Q: What are the target and the starting design?

A: The target is an importin N-terminal domain-containing protein from Lactuca, possibly just one domain of it, and the binder is a three-helix minibinder of 76 residues.

Target: MEGGTCLGLVARTVGNDIVPLVMPFIEENITKPDWRQREGATYAFGSILEGPSPNQLTPLVNVALNFMLTALTKDPSNHVKDTTTWTLGSQIRYPIW

Starting binder: QNWRAKMREFFLLLRRIDRKTDSPKTKDRARAILEESVNRIQEINASGLSEKEIEERAEEVFEEGIERYRAILAAL

This is the structural model for those sequences.
């Protein structure tokens, strides 16, 4: 099934509990100078969006939106830009918030 | 559902423009369209409209952005 990532499957299983498990990793890595770490953080964020309730997600997405819109056009890494595009276009329910 | 498809296409076209050109003016134009579109989505979300009407208005915003991005791509 082309329905998600391994981390996404875990997120769907544990629901809101995925947030404290993964968000510290995301927050630590999203501003690192190594693109691999920034891409990993972005990928992890996009992967877990199916798990938490909308009430838990809304503040996370609102904060993350600023980072992602900046990365989409200004990050030096095409890998980060590609992963950010995937997160914004496929994984976030932003217009419904 | 249609707004999600338009949102996906919108971001894919923006990414394609960014990949296809090194022109700072073209990249700035594409970013301006993104910022205008996001601002309009934020206004729609704050408007007090029903969920269905918000989705319809959001679909329109993304469709307008898609047309603008397609015009940029056609000129590259």
């Amino acid at each position: 099934m082309e329905g998600g990532t391994c981390l996404g499957l875990v997120a769907r299983t544990v629901g809101n509990d995925i947030v404290p498990l993964v968000m510290p990793f995301i927050e630590e890595n999203i501003t690192k100078p190594d693109w691999r770490q920034r891409e990993g953080a972005t990928y992890a964020f996009g992967s877990i969006l199916e798990g938490p309730s909308p009430n838990q997600l809304t503040p996370l997405v609102n904060v993350a939106l600023n980072f992602m819109l900046t990365a989409l056009t200004k990050d030096p890494s095409n890998h980060v830009k590609d992963t950010t595009t995937w997160t914004l276009g496929s994984q976030i329910r932003y217009p419904i918030w | 559902q249609n707004w999600r498809a338009k949102m996906r296409e919108f971001f894919l076209l923006l990414r394609r423009i960014d990949r296809k050109t090194d022109s700072p003016k073209t990249k700035d134009r594409a970013r301006a369209i993104l910022e205008e579109s996001v601002n309009r989505i934020q206004e729609i979300n704050a408007s007090g409209l029903s969920e269905k009407e918000i989705e319809e208005r959001a679909e329109e915003v993304f469709e307008e952005g898609i047309e603008r991005y397609r015009a940029i791509l056609a000129a590259l």

All structures and binding outcomes here are computed, and none has experimental support.

Q: How does the binder sit?

A: On its first helix, Phe11 rests against target Leu72 and Leu88, and Trp3 against target Arg93 and Pro95. Binder Arg15 and Arg19 form salt bridges with target Asp82, and binder Asp18 with target Lys81. On its second helix, Leu34 and Val38 cover target Leu69. Each step alters the reference, the best binder so far.

Q: What do Leu12Arg, Ile41Phe and Ala71Glu do together?

A: Predicted affinity falls sharply. Phe41 reaches target Tyr94 and Trp97, but Arg12 loses leucine's slight contact with target Thr85, and binder Arg8 loses its hydrogen bond to target Ser90. Position 71 stays off the interface. No single substitution can be blamed.

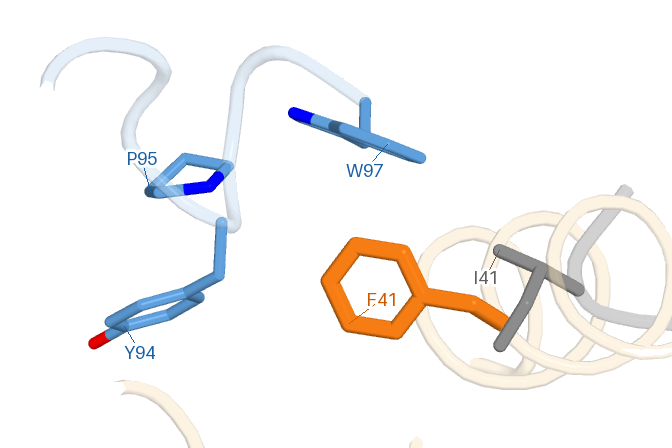
Ile41Phe near target Tyr94, Pro95 and Trp97, with the old side chain gray, the new one orange and target residues blue. These views use one predicted model apiece and draw its polar contacts as dashes; some don't hold up in repeat predictions, and the text doesn't count them.

Q: And Gln42Phe, on the second helix?

A: It is predicted to diminish binding greatly. The ring lies against target Leu65, which glutamine only grazes, so the contacts do not explain the loss.

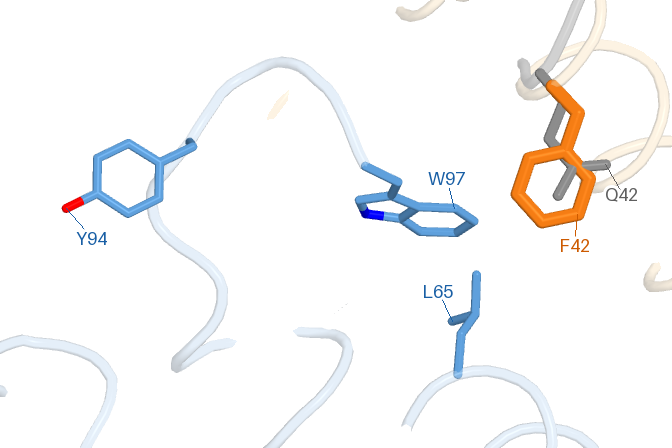
Gln42Phe with target Leu65, Tyr94 and Trp97.

Q: What about Phe11Trp?

A: It comes out far behind in the prediction, with no reliable placement on the target. Phenylalanine fits against target Leu72 and Leu88, where the larger indole may lack room.

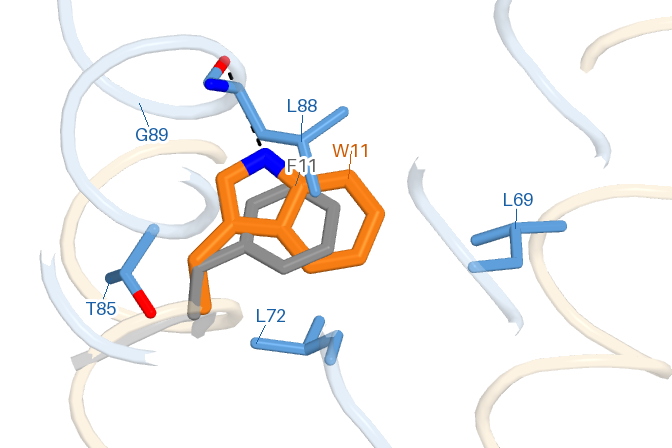
Phe11Trp with target Leu69, Leu72, Thr85, Leu88 and Gly89.

Q: How does Leu12Lys fare?

A: Predicted affinity drops steeply. The light touch on target Thr85 disappears, as does binder Arg8's bond to target Ser90. Another positive charge on this arginine-rich helix may be unfavorable.

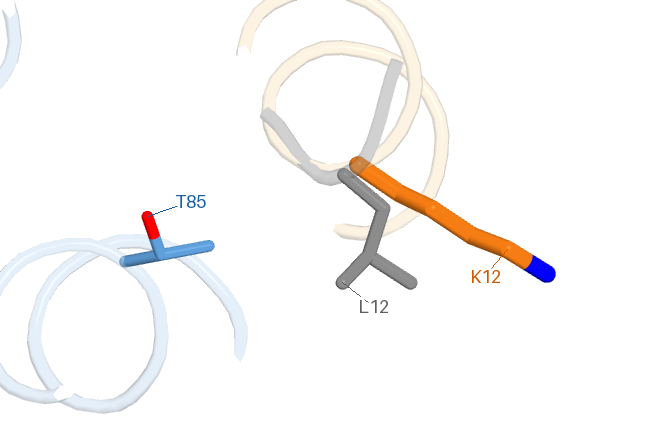
Leu12Lys beside target Thr85.

Q: And the opposite charge, Leu12Glu?

A: Predicted binding is essentially unchanged. Glutamate brushes target Thr85 as leucine does. The bond to target Ser90 vanishes here too, so that loss alone is unlikely to explain lysine's result.

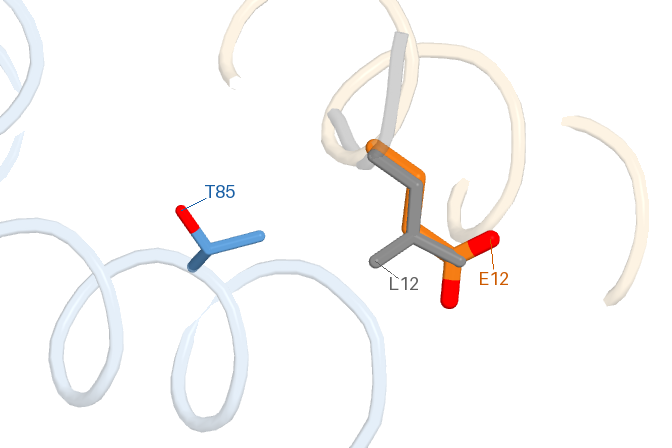
Leu12Glu beside target Thr85.

Q: What happens with Phe11His, Asp18Ala and Ile41Tyr?

A: The trio falls far behind in the prediction, and its position on the target is uncertain. Histidine puts a polar ring where phenylalanine meets target leucines, alanine cannot pair with target Lys81, and tyrosine adds bulk near target Pro95. Any could contribute.

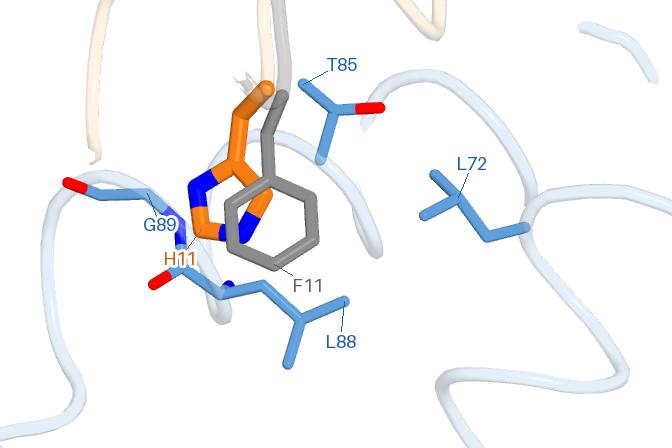
Phe11His, overlaid on the reference's pose, with target Leu72, Thr85, Leu88 and Gly89.

Q: What of Arg15His, Arg19Phe and Gln42Arg?

A: They are predicted to diminish binding severely, leaving no dependable docking. Both arginines that pair with target Asp82 are gone, a plausible cause, though the new charge near target Leu65 may also matter.

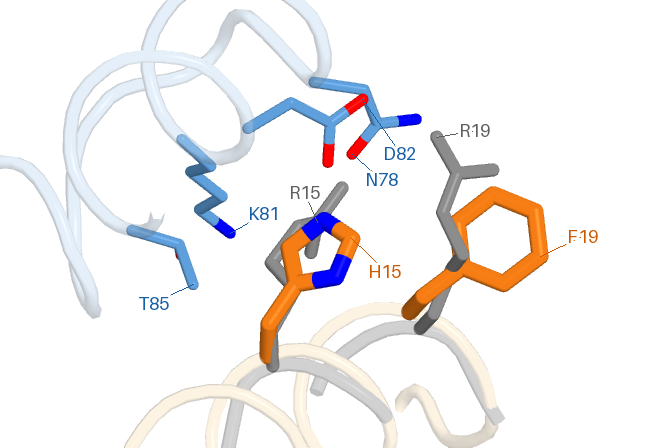
Arg15His and Arg19Phe, overlaid on the reference's pose, with target Asn78, Lys81, Asp82 and Thr85.

Q: What does Trp3Met do?

A: It is predicted to boost binding and becomes the reference. Methionine keeps the contact with target Pro95 but leaves target Arg93, and the bond to target Ser90 is lost. Fewer contacts do not explain a gain, although a flexible side chain may suit this loop better.

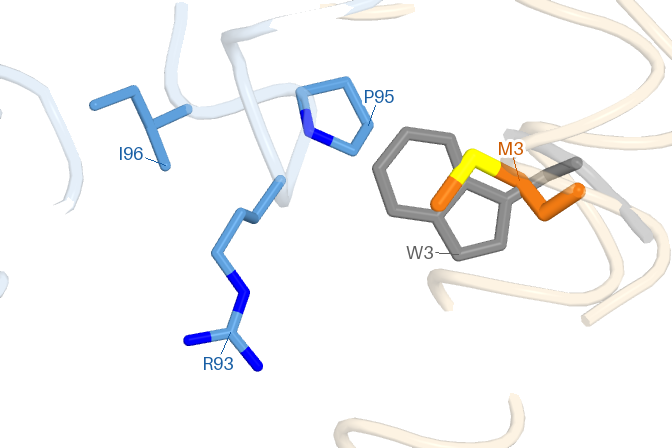
Trp3Met with target Arg93, Pro95 and Ile96.

Q: And Met7Arg, one helical turn along?

A: Predicted affinity rises, and the substitution is carried forward. Methionine only skims the target, whereas arginine hydrogen-bonds to the backbone of target Leu88, Gly89 and Ile92. A target helix ends here, and its exposed carbonyl oxygens probably suit arginine's positively charged donor group.

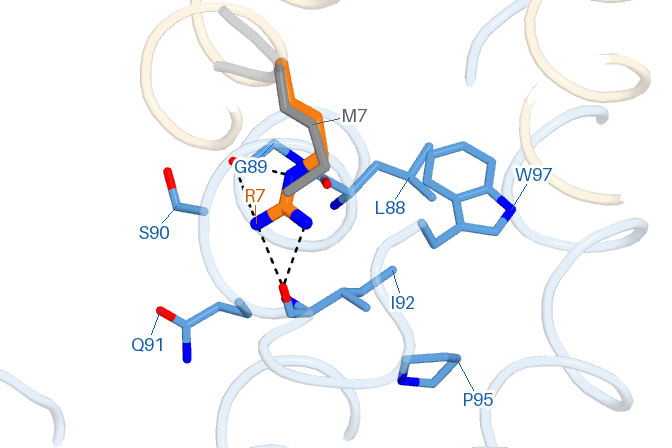
Met7Arg with target Leu88 through Ile92, Pro95 and Trp97.

Q: How about Phe62Leu, on the third helix?

A: This one comes out behind in the prediction. Phenylalanine leans on target Trp97, which leucine scarcely reaches. Binder Arg7 also loses its bonds to target Leu88 and Gly89, suggesting that the ring helps hold this region together.

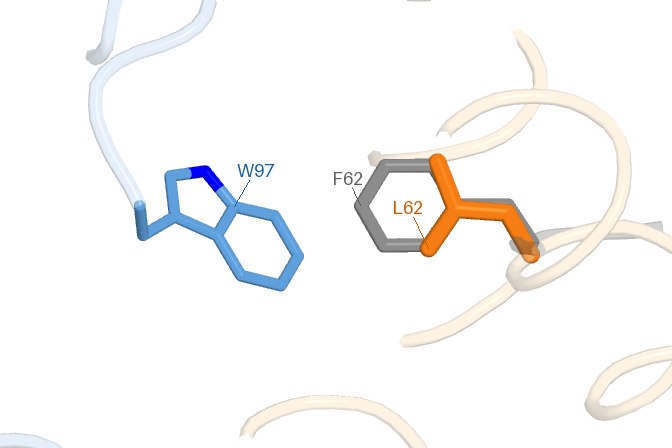
Phe62Leu beside target Trp97.

Q: What follows from Leu14Tyr, Glu35Tyr and Ile66Gly?

A: The set comes out ahead in the prediction and becomes the reference. Tyr14 retains leucine's contact with target Leu72. Tyr35 touches and hydrogen-bonds to target Thr73, where glutamate has no lasting contact. Position 66 stays clear of the target, while binder Asn45 gains contact with target Trp97. This step cannot apportion the credit.

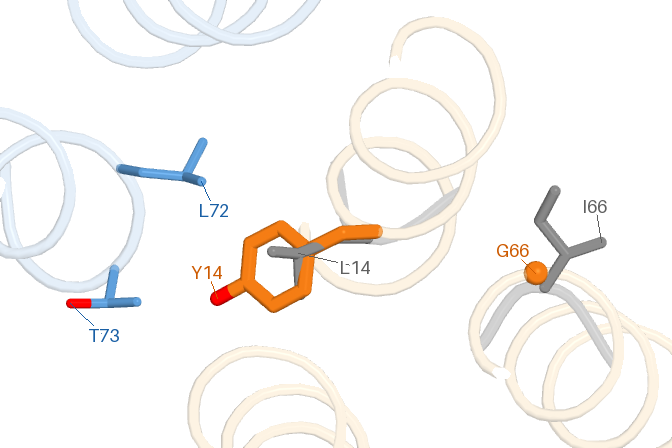
Leu14Tyr and Ile66Gly with target Leu72 and Thr73.

Q: What if Tyr35Glu reverses one of them?

A: Predicted affinity holds about level, so the reference keeps Tyr35. Both Tyr35 and Arg31 of the binder lose their hydrogen bonds to target Thr73, which therefore seem dispensable. The earlier gain more likely involves Tyr14, Gly66 or both.

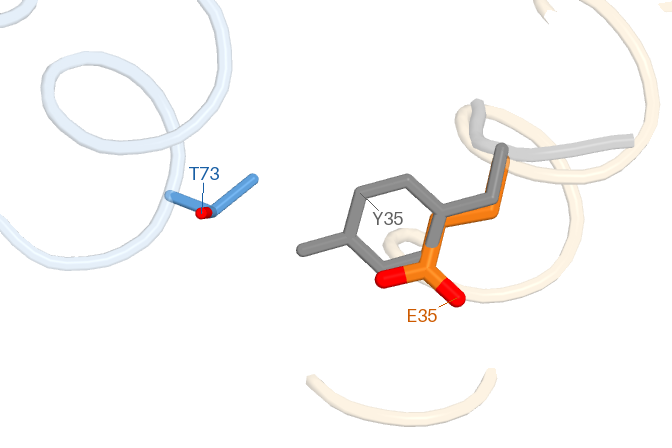
Tyr35Glu beside target Thr73.

Q: How do Arg4Trp, Asn45Phe and Ile54Phe fare?

A: They are predicted to diminish binding. Trp4 extends beyond target Arg93 to Tyr94 and Pro95, and Phe54 reaches target Pro95 and Trp97. However, Phe45 gives up asparagine's contact and backbone hydrogen bond with target Trp97. That loss or crowding could be responsible.

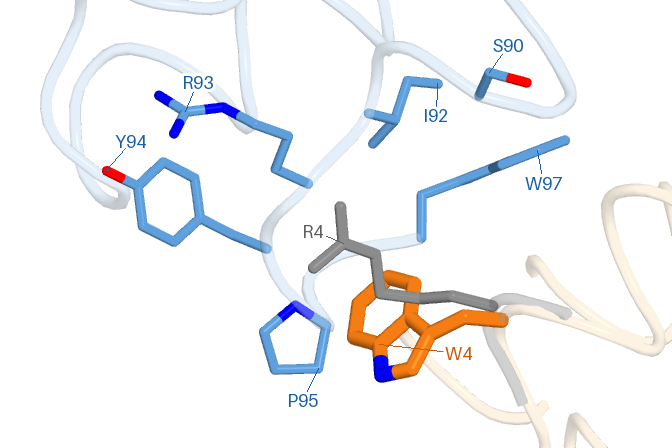
Arg4Trp with target Ser90, Ile92 through Pro95, and Trp97.

Q: And Arg7Asn, Arg31Lys and Asn45Gly?

A: Predicted affinity falls a long way. Asn7 touches target Gly89 without arginine's backbone bonds. Lys31 still meets target Thr73 but loses the hydrogen bond, and Gly45 hardly contacts target Trp97. Several polar links go at once, so their shares are unknown.

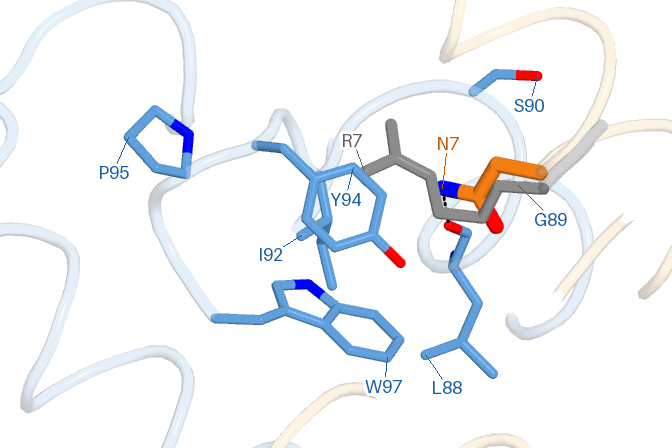
Arg7Asn with target Leu88 through Ser90, Ile92, Tyr94, Pro95 and Trp97.

Q: What about Arg7His alone?

A: It comes out behind in the prediction. Histidine keeps the backbone bond to target Leu88 and touches target Gly89 and Tyr94, but loses the bonds to Gly89 and Ile92. It probably lacks arginine's reach and spread of donors.

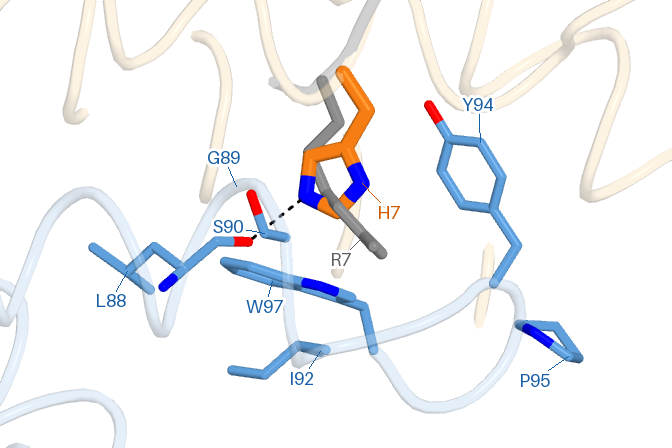
Arg7His with target Leu88 through Ser90, Ile92, Tyr94, Pro95 and Trp97.

Q: What does Leu12Thr change?

A: Predicted binding stays much the same, and leucine remains. Threonine grazes target Thr85 as leucine does, consistent with a peripheral position.

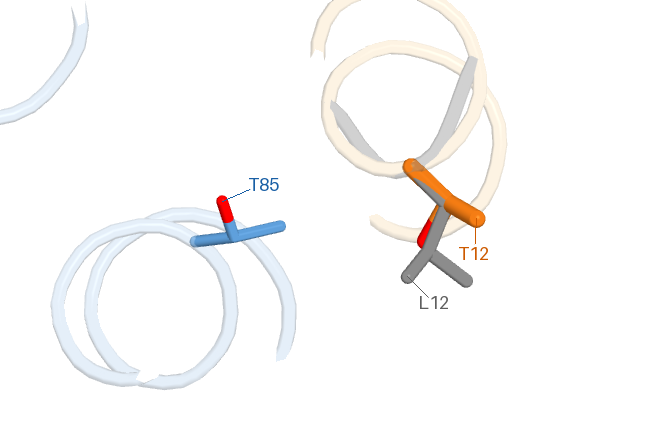
Leu12Thr beside target Thr85.

Q: And Arg8Glu, Tyr14Pro and Phe62Leu?

A: The combination lands far behind in the prediction. Glu8 sits closer against target Gly89 and Ser90, but binder positions 11 and 14 both lose target Leu72, and Leu62 scarcely meets target Trp97. Proline may distort the first helix, though Phe62Leu is already unfavorable alone.

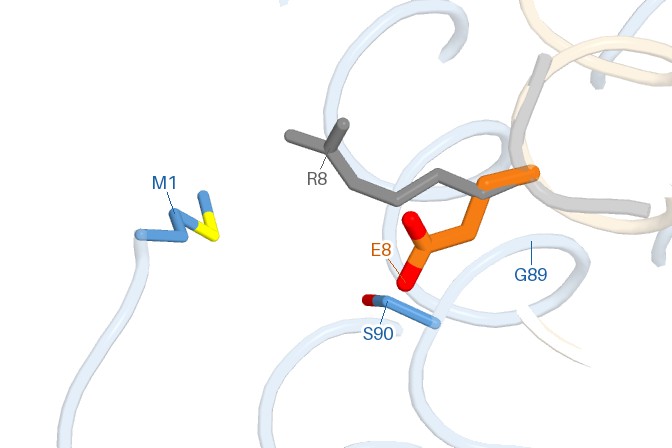
Arg8Glu with target Met1, Gly89 and Ser90.

Q: Which design is best overall?

A: The one carrying Trp3Met, Met7Arg, Leu14Tyr, Glu35Tyr and Ile66Gly. It comes out far ahead of the start in the prediction, with a confidently modelled interface.

Final binder: QNMRAKRREFFLLYRRIDRKTDSPKTKDRARAILYESVNRIQEINASGLSEKEIEERAEEVFEEGGERYRAILAAL

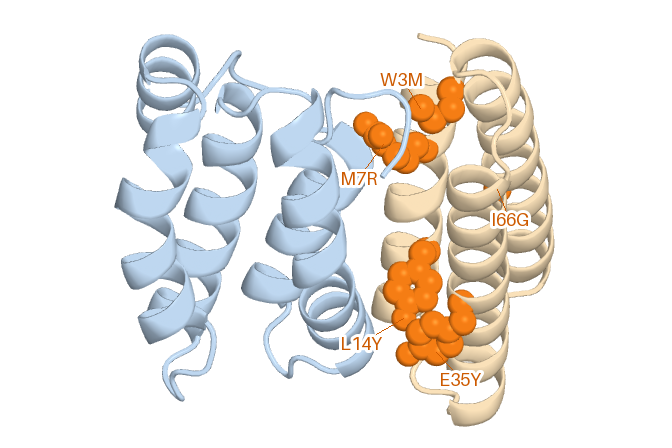
The final complex, with the target pale blue, the binder pale orange and side chains that differ from the start as orange spheres.

Q: What does this target want from a binder?

A: The predictions favor arginine at binder position 7, bonding to the backbone of target Leu88, Gly89 and Ile92, and methionine over tryptophan at 3, beside target Pro95. They favor phenylalanine at 11, against target Leu72 and Leu88, and at 62, against target Trp97.

The best model also covers target Leu69 and Leu72 with binder Tyr14, Leu34 and Val38, and bonds binder Asn45 to the backbone of target Trp97. Binder Arg15 and Arg19 pair with target Asp82, and binder Asp18 with target Lys81. These look worth keeping, though none is changed in isolation. Binder position 35 accepts tyrosine or glutamate, and 12 accepts leucine, glutamate or threonine.

The predictions argue against histidine at binder position 7, tryptophan at 11, lysine at 12, phenylalanine at 42 and leucine at 62. Proline within the first helix is also suspect, and extra aromatic contact alone is no guarantee of better predicted binding.